Changing a nanobody against a DUF559 domain-containing protein

The starting design is a nanobody modelled against helices and loops of a DUF559 domain-containing protein from Plesiomonas shigelloides. All structures and effects on binding are computed, not measured.

Target: MLVMSEIEARRLLGGQSAIKAKPTSDAKNKKAQERKLRSEVFAQLVGLPKPVSEYVFHPTRKWRLDFAWPEYRLALEIHGGVYSGGRHTRGAGFTEDREKMNEAALLGWTVIEATAEQVRSGKLRGWVERALQRRRIGG

Starting nanobody: QVQLQESGGGLVQAGGSLRLSCAASGSISTFNSITWYRQAPGKQREWVATMSNDGDPFYASSVEGRFTLSRDNAKNTVYLQMNSLKPEDTAVYYCNLWLGLRTYWGQGTQVTVSS

A model of the two together, with the target as the first chain:
Amino acid sequence: MLVMSEIEARRLLGGQSAIKAKPTSDAKNKKAQERKLRSEVFAQLVGLPKPVSEYVFHPTRKWRLDFAWPEYRLALEIHGGVYSGGRHTRGAGFTEDREKMNEAALLGWTVIEATAEQVRSGKLRGWVERALQRRRIGG
Amino acid sequence: QVQLQESGGGLVQAGGSLRLSCAASGSISTFNSITWYRQAPGKQREWVATMSNDGDPFYASSVEGRFTLSRDNAKNTVYLQMNSLKPEDTAVYYCNLWLGLRTYWGQGTQVTVSS
């Protein structure tokens, strides 16, 4: 019965108010955007069962799911790659991601995938709520 | 078993304000989350704002700074104050409560923002 609390979601977001403008390297800006995106995900999950971050789901491979509810075999994969030059849409990275997703499916996982734009536009929470409801045994 | 009824929607000019209410048939102090969603015609339902039982709210970036979520536990009512409304805020707004793995929905109230 552990749920994502407002305090915990705020703690994950709390560094924003203390952070001043930093030097503008592309790598630092990308890390900041990824932290902000992750925090936006947590904000949308407030009051729902708390997920585990960076969950290793496979018995022999070190693949990680961005957020997981292992007790429900439910996970989230959040893709910021639309702005990263398409690495995960082409080439070896794309192939590896397909293998990861297939193995998750074969192990009984339901993986919800969302882009940064879909998170920002508010679609993620509704998908997660529907997925959690499907895991609840009636009544 | 808990019934929710939204009200306060209507037609308003861009830049205007509306306050939505969500009245519950039982205590709202026990729910894990109180959430407003909205759904525009032809679009998927989108998250607007959430608060936990004892916490400050979180908002979608599209409404932060303009919308305020609040509650009155004594009246079993949740409010969404919407200021500086824009045509893209036009939607049916839904109130949603979570307890454990149970969720409860209102039937929605229409908000139309004219340009």

Numbering runs sequentially along each chain, without an antibody scheme. The nanobody's framework residues Tyr37 and Trp47 lie against the target's helical stretch from Gly122 to Glu129. CDR1 meets target Gly47 and Arg125, CDR2 covers Ala43 and Val46, and CDR3 reaches Leu48, Tyr72, Leu132, Gln133 and Arg136. Every change is made in the nanobody, on the best design so far, called the parent sequence.

1. What follows from changing glycine 55 to lysine, aspartate 56 to arginine and phenylalanine 58 to leucine in CDR2, with asparagine 96 to lysine in CDR3? Prediction: The mutant scores far below the parent sequence and has no reliable pose. Phe58 originally rests on target Glu6, Ala43 and Val46, Asn96 grazes Glu129, and the other two lack steady contacts. Added positive charge may suit this arginine-rich site poorly, but no single change can be blamed.

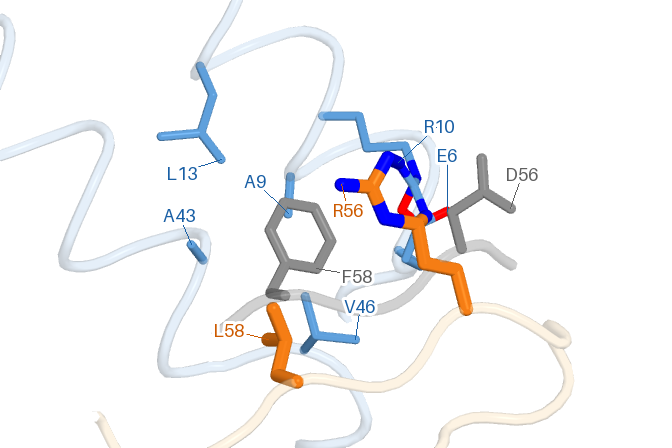
Phenylalanine 58 to leucine and aspartate 56 to arginine near target Glu6, Ala43 and Val46, with old side chains gray, new ones orange and target residues blue. Each close-up shows one of several predicted models, with close polar atoms joined by dashes; only those that persist from model to model count as bonds in the text.

2. How does threonine 35 to aspartate in CDR1 fare alongside serine 52 to histidine, aspartate 56 to tyrosine and asparagine 96 to lysine? Prediction: It scores far below the parent, with no dependable placement. Thr35 and CDR2's Ser52 only brush target Arg125 and Val46, respectively, beforehand. Whatever attraction aspartate might offer Arg125, it does not rescue this combination.

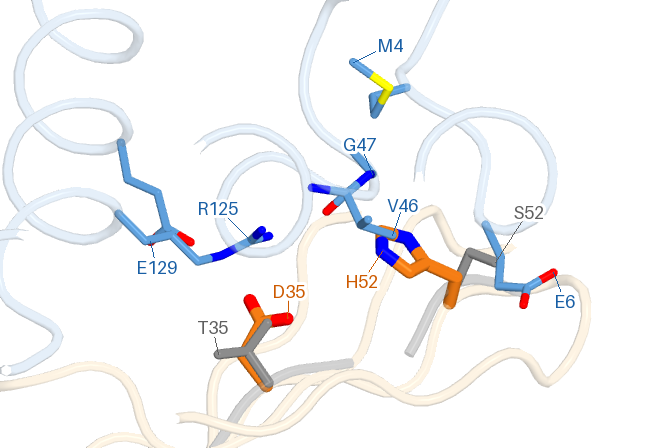
Serine 52 to histidine and threonine 35 to aspartate, overlaid on the parent pose near target Val46 and Arg125.

3. What does proline 57 to tyrosine do in CDR2? Prediction: The mutant falls far below the parent. Neither residue holds a steady target contact, yet nanobody Tyr37 loses its packing on target Gly126 and Glu129, and Trp47 loses its backbone hydrogen bond to Gly122. Proline restricts backbone shape, so it may help position the neighboring framework.

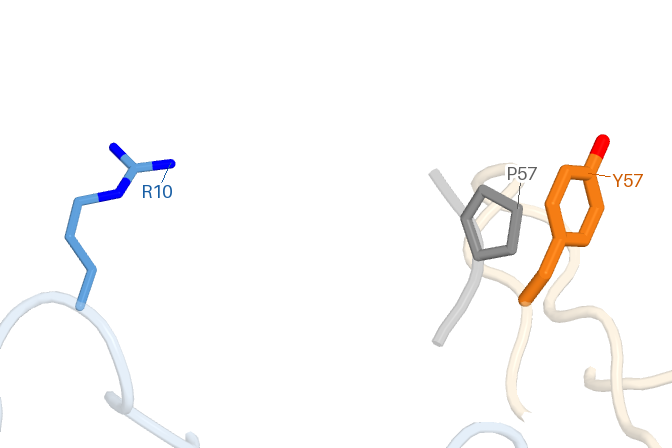
Proline 57 to tyrosine, with target Arg10.

4. What about phenylalanine 58 to tyrosine with CDR3's leucine 101 to aspartate? Prediction: This pair scores above the parent and is carried forward. Tyr58 keeps target Ala43 and Val46 but leaves Glu6. Asp101 gives up leucine's contact with target Tyr72 and forms a salt bridge with Arg136, while nanobody Arg102 no longer sits close to that like charge. Nanobody Asn96 also gains a hydrogen bond to target Glu129. Better charge pairing may help, though neither change is tested alone.

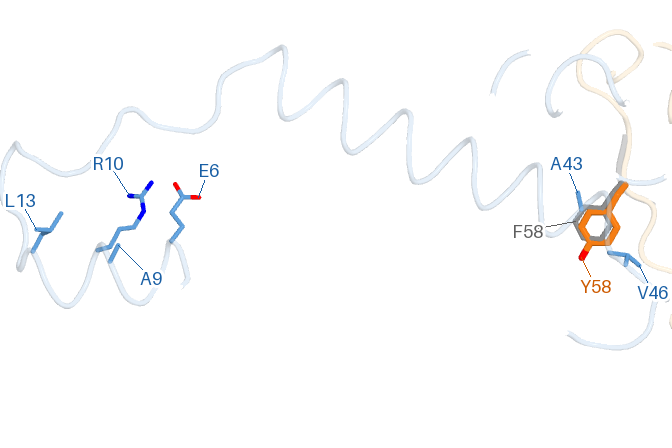
Phenylalanine 58 to tyrosine beside target Glu6, Ala43 and Val46.

5. Where do aspartate 101 to glutamate and threonine 103 to glutamine, both in CDR3, leave the design? Prediction: They score below the parent. Glu101 touches target Met1 instead of pairing with Arg136. Gln103 replaces threonine's packing on target Glu129 and Gln133 with hydrogen bonds, but nanobody Asn96 loses its bond to Glu129 and Asn32 leaves Gly47. The longer side chains may shift the fit at a cost the new bonds cannot repay.

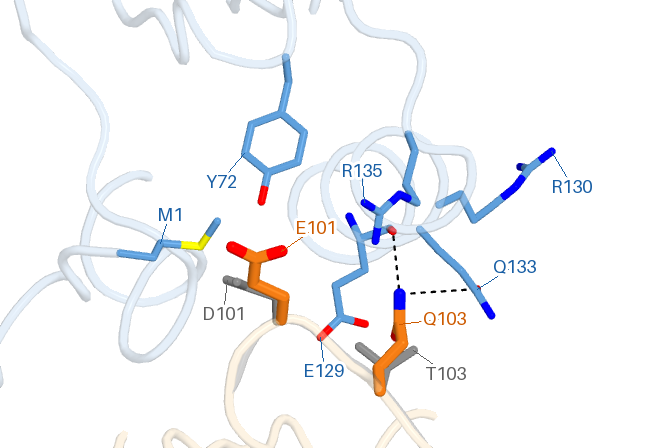
Aspartate 101 to glutamate and threonine 103 to glutamine, with the parent overlaid on the new pose near target Met1, Glu129 and Gln133.

6. What is the effect of threonine 103 to alanine alone? Prediction: The mutant scores above the parent and takes its place. Ala103 gives up target Glu129 but still packs on Gln133 and now hydrogen bonds to it through the backbone. A smaller side chain may let CDR3 settle closer. The gain comes even though nanobody Arg102 now lies against the like-charged target Arg136.

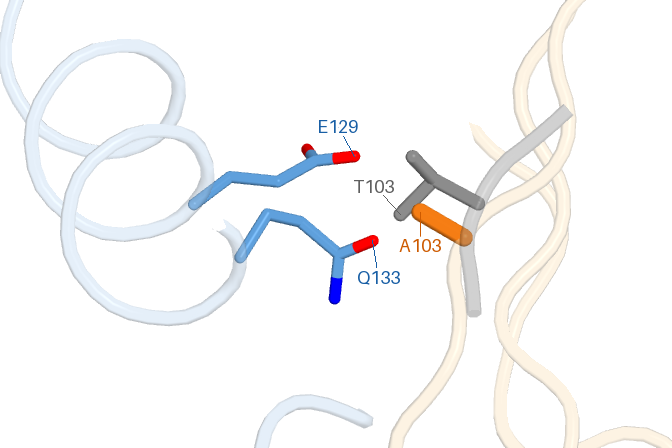
Threonine 103 to alanine beside target Glu129 and Gln133.

7. How does glycine 100 to arginine in CDR3 compare? Prediction: It scores about level with the parent, which is retained. Glycine has no steady target contact, and arginine merely skims target Met1, suggesting that this side chain lies largely outside the interface.

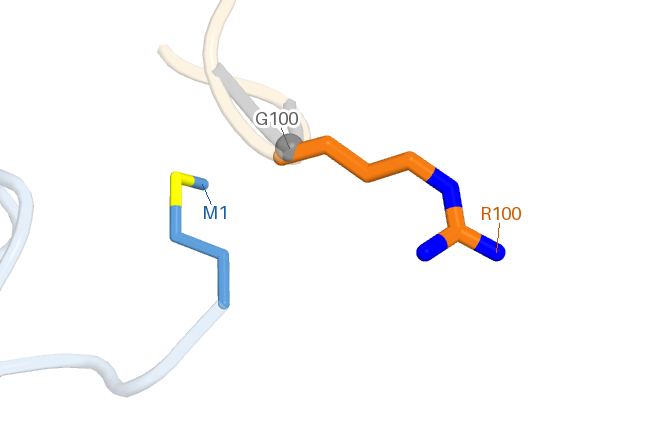
Glycine 100 to arginine, with the parent overlaid on the new pose near target Met1.

8. What comes of asparagine 53 to lysine and aspartate 56 to glutamate in CDR2, plus tryptophan 98 to phenylalanine and aspartate 101 to leucine in CDR3? Prediction: The mutant scores above the parent, and all four changes carry forward. Positions 53 and 56 make no steady target contact before or after. Phe98 keeps target Leu48, Glu129 and Leu132, shedding Pro49, Gln133 and tryptophan's hydrogen bond to Glu129. Leu101 packs on target Pro49, Tyr72, Leu132 and Arg136, where aspartate touches only Arg136. The two CDR3 residues may cover this largely nonpolar patch better together, but credit cannot be divided.

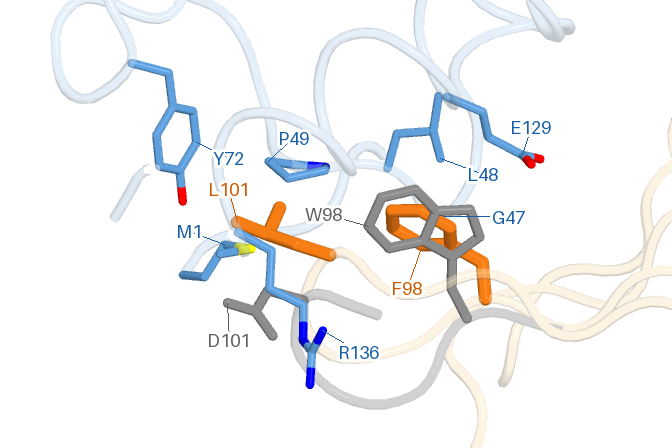
Tryptophan 98 to phenylalanine and aspartate 101 to leucine near target Leu48, Pro49, Tyr72, Glu129 and Arg136.

9. What happens in CDR2 with threonine 50 to isoleucine and tyrosine 58 to phenylalanine? Prediction: The pair scores far below the parent. Ile50 touches target Val46 and Arg125 just as threonine does, and Phe58 keeps Ala43 and Val46 while adding Glu6 and Arg10. Each change removes a hydroxyl group, but the contacts do not explain the drop.

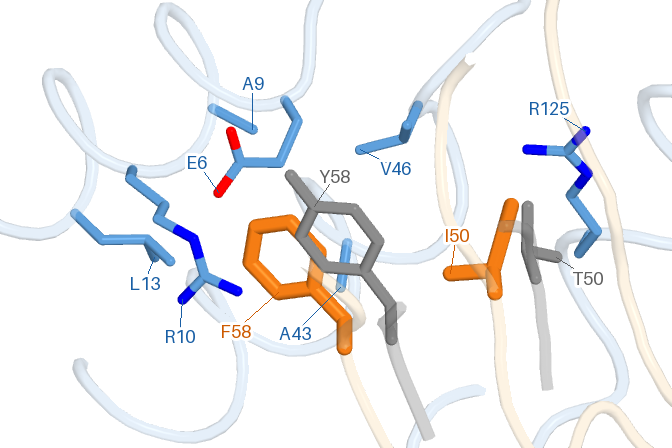
Tyrosine 58 to phenylalanine and threonine 50 to isoleucine near target Glu6, Arg10, Ala43, Val46 and Arg125.

10. How do threonine 50 to tyrosine and leucine 101 to phenylalanine fare together? Prediction: Far below the parent is where this mutant scores, and its pose is uncertain. Thr50 normally fits against target Val46 and Arg125, and Leu101 against the patch around Tyr72. An aromatic ring could crowd either site.

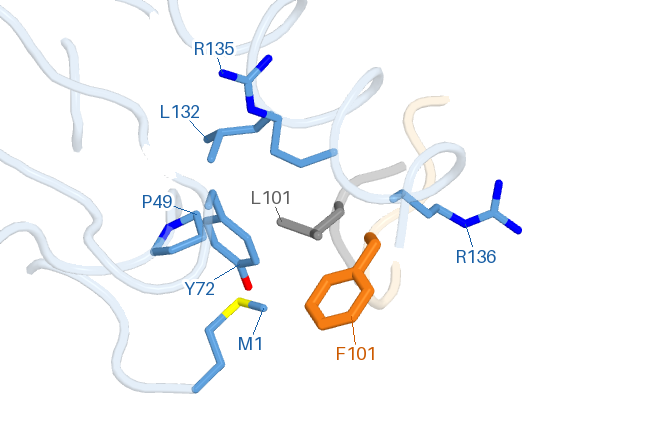
Leucine 101 to phenylalanine, overlaid on the parent pose near target Pro49, Tyr72, Leu132 and Arg136.

11. What does threonine 50 to phenylalanine do by itself? Prediction: It scores far below the parent, and no convincing complex emerges. Here position 50 alone is responsible. The space that threonine occupies beside target Val46 and Arg125 probably cannot take a ring.

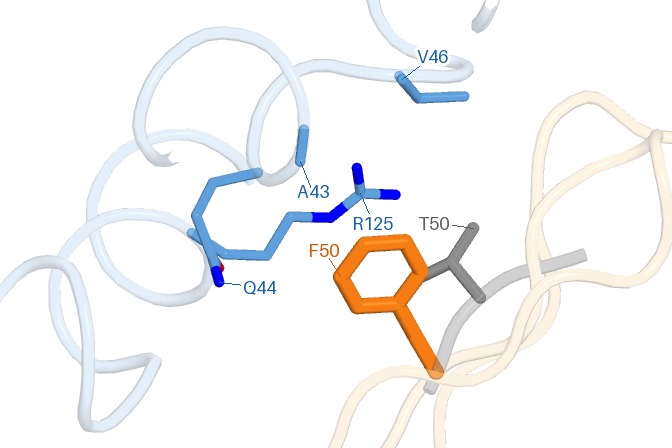
Threonine 50 to phenylalanine beside target Val46 and Arg125.

12. What results from asparagine 32 to tyrosine and serine 33 to glutamate in CDR1, with tyrosine 58 to arginine and leucine 101 to glutamine? Prediction: The mutant lands far below the parent, without a trustworthy pose. In the parent, Asn32 rests on target Gly47, Ser33 hydrogen bonds to Arg125, and Tyr58 and Leu101 cover mostly nonpolar surfaces. Polar replacements may suit those surfaces poorly, though the four effects cannot be separated.

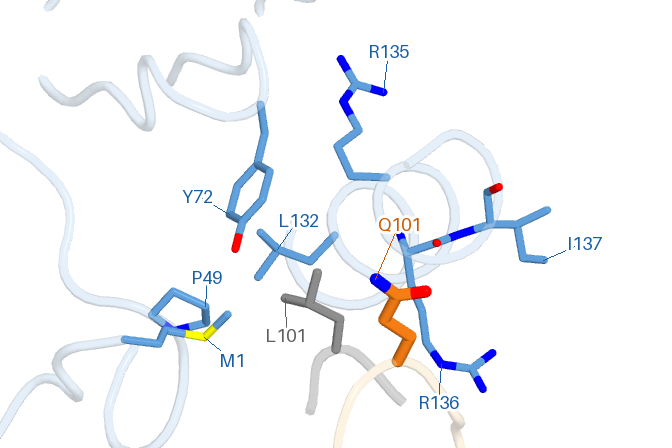
Leucine 101 to glutamine, overlaid on the parent pose near target Pro49, Tyr72, Leu132 and Arg136.

13. What about threonine 50 to aspartate alone? Prediction: This scores far below the parent and cannot be placed with confidence. Although target Arg125 offers an opposite charge, threonine also packs against the nonpolar Val46, where burying a carboxylate may be costly. Taken together, the position 50 mutants suggest a need for something both small and uncharged.

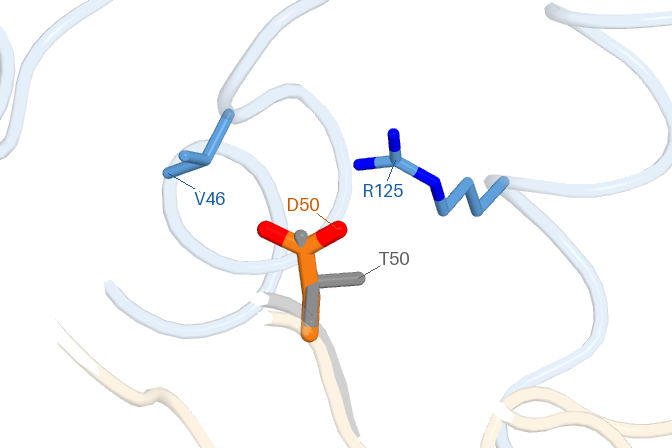
Threonine 50 to aspartate, overlaid on the parent pose beside target Val46 and Arg125.

14. Where do asparagine 32 to phenylalanine, threonine 50 to isoleucine, leucine 101 to asparagine and arginine 102 to lysine lead? Prediction: The combination scores far below the parent, with its position unresolved. All four original residues touch the target, including CDR3's Arg102 on target Arg136, and lysine retains that like charge. Losing Thr50 or leucine's nonpolar packing may contribute, but neither is isolated.

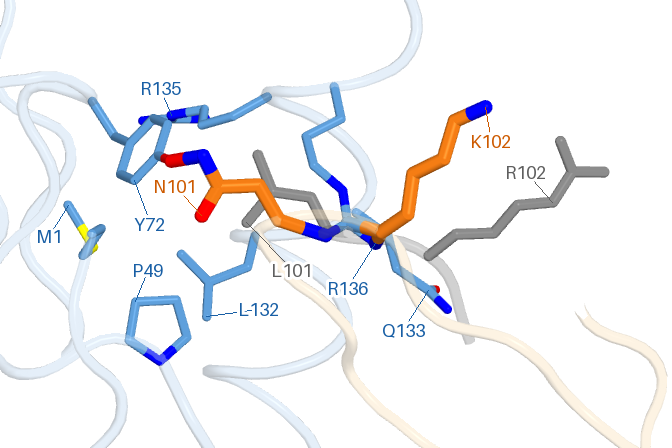
Leucine 101 to asparagine and arginine 102 to lysine near target Tyr72, Leu132 and Arg136.

15. What is the effect of serine 52 to glycine with leucine 101 to glycine? Prediction: The mutant scores far below the parent. Position 52 grazes target Val46 either way, but Gly101 gives up Pro49, Tyr72, Leu132 and Arg136 for a faint touch on Gln133. Nanobody Trp47 also loses target Arg125 and its backbone bond to Gly122. Stripping away the leucine side chain is the likelier cause, though both glycines could loosen their loops.

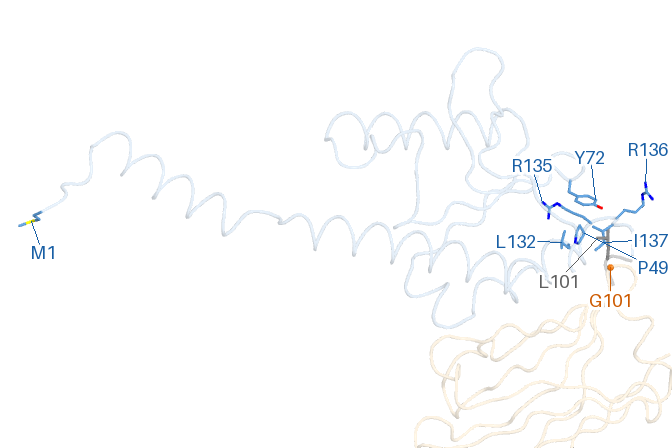
Leucine 101 to glycine near target Pro49, Tyr72, Leu132 and Arg136.

The best design overall is mutant 8, which scores far above the start and has a confidently predicted interface. It carries Lys53, Glu56, Tyr58, Phe98 and Ala103, with position 101 back at leucine.

Final nanobody: QVQLQESGGGLVQAGGSLRLSCAASGSISTFNSITWYRQAPGKQREWVATMSKDGEPYYASSVEGRFTLSRDNAKNTVYLQMNSLKPEDTAVYYCNLFLGLRAYWGQGTQVTVSS

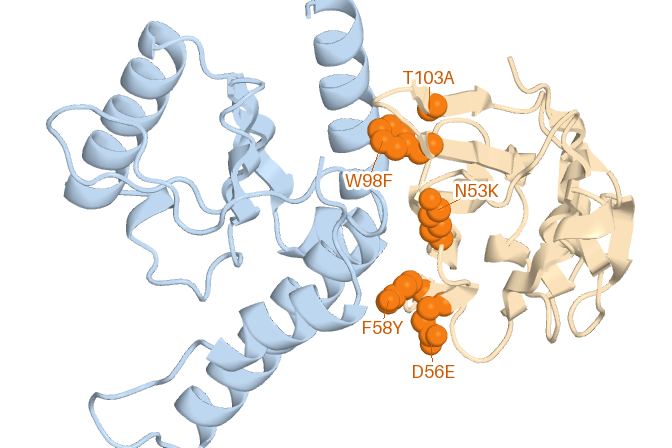
The whole final complex, with the target pale blue, the nanobody pale orange and side chains that differ from the start as orange spheres.

For this target, the predictions favor nonpolar CDR3 side chains, Phe98 and Leu101, over the target patch formed by Leu48, Pro49, Tyr72 and Leu132. Aspartate at 101 also features in an improved mutant, paired with target Arg136. Position 103 does best small, with its backbone bonding to target Gln133. In CDR2, the favored residues are a small, neutral threonine at 50 against target Val46 and Arg125, tyrosine at 58 over Ala43 and Val46, and proline at 57, probably for shape. The final model also keeps hydrogen bonds from nanobody Ser33 to target Arg125, from Tyr37 and Asn96 to Glu129, and between the backbones of Trp47 and target Gly122.

The clearest things to avoid are a ring or a negative charge at 50 and tyrosine in place of Pro57. Glycine or polar amides at 101, lysine at 96 and aromatic rings at 32 are also disfavored, though only in combination with other changes.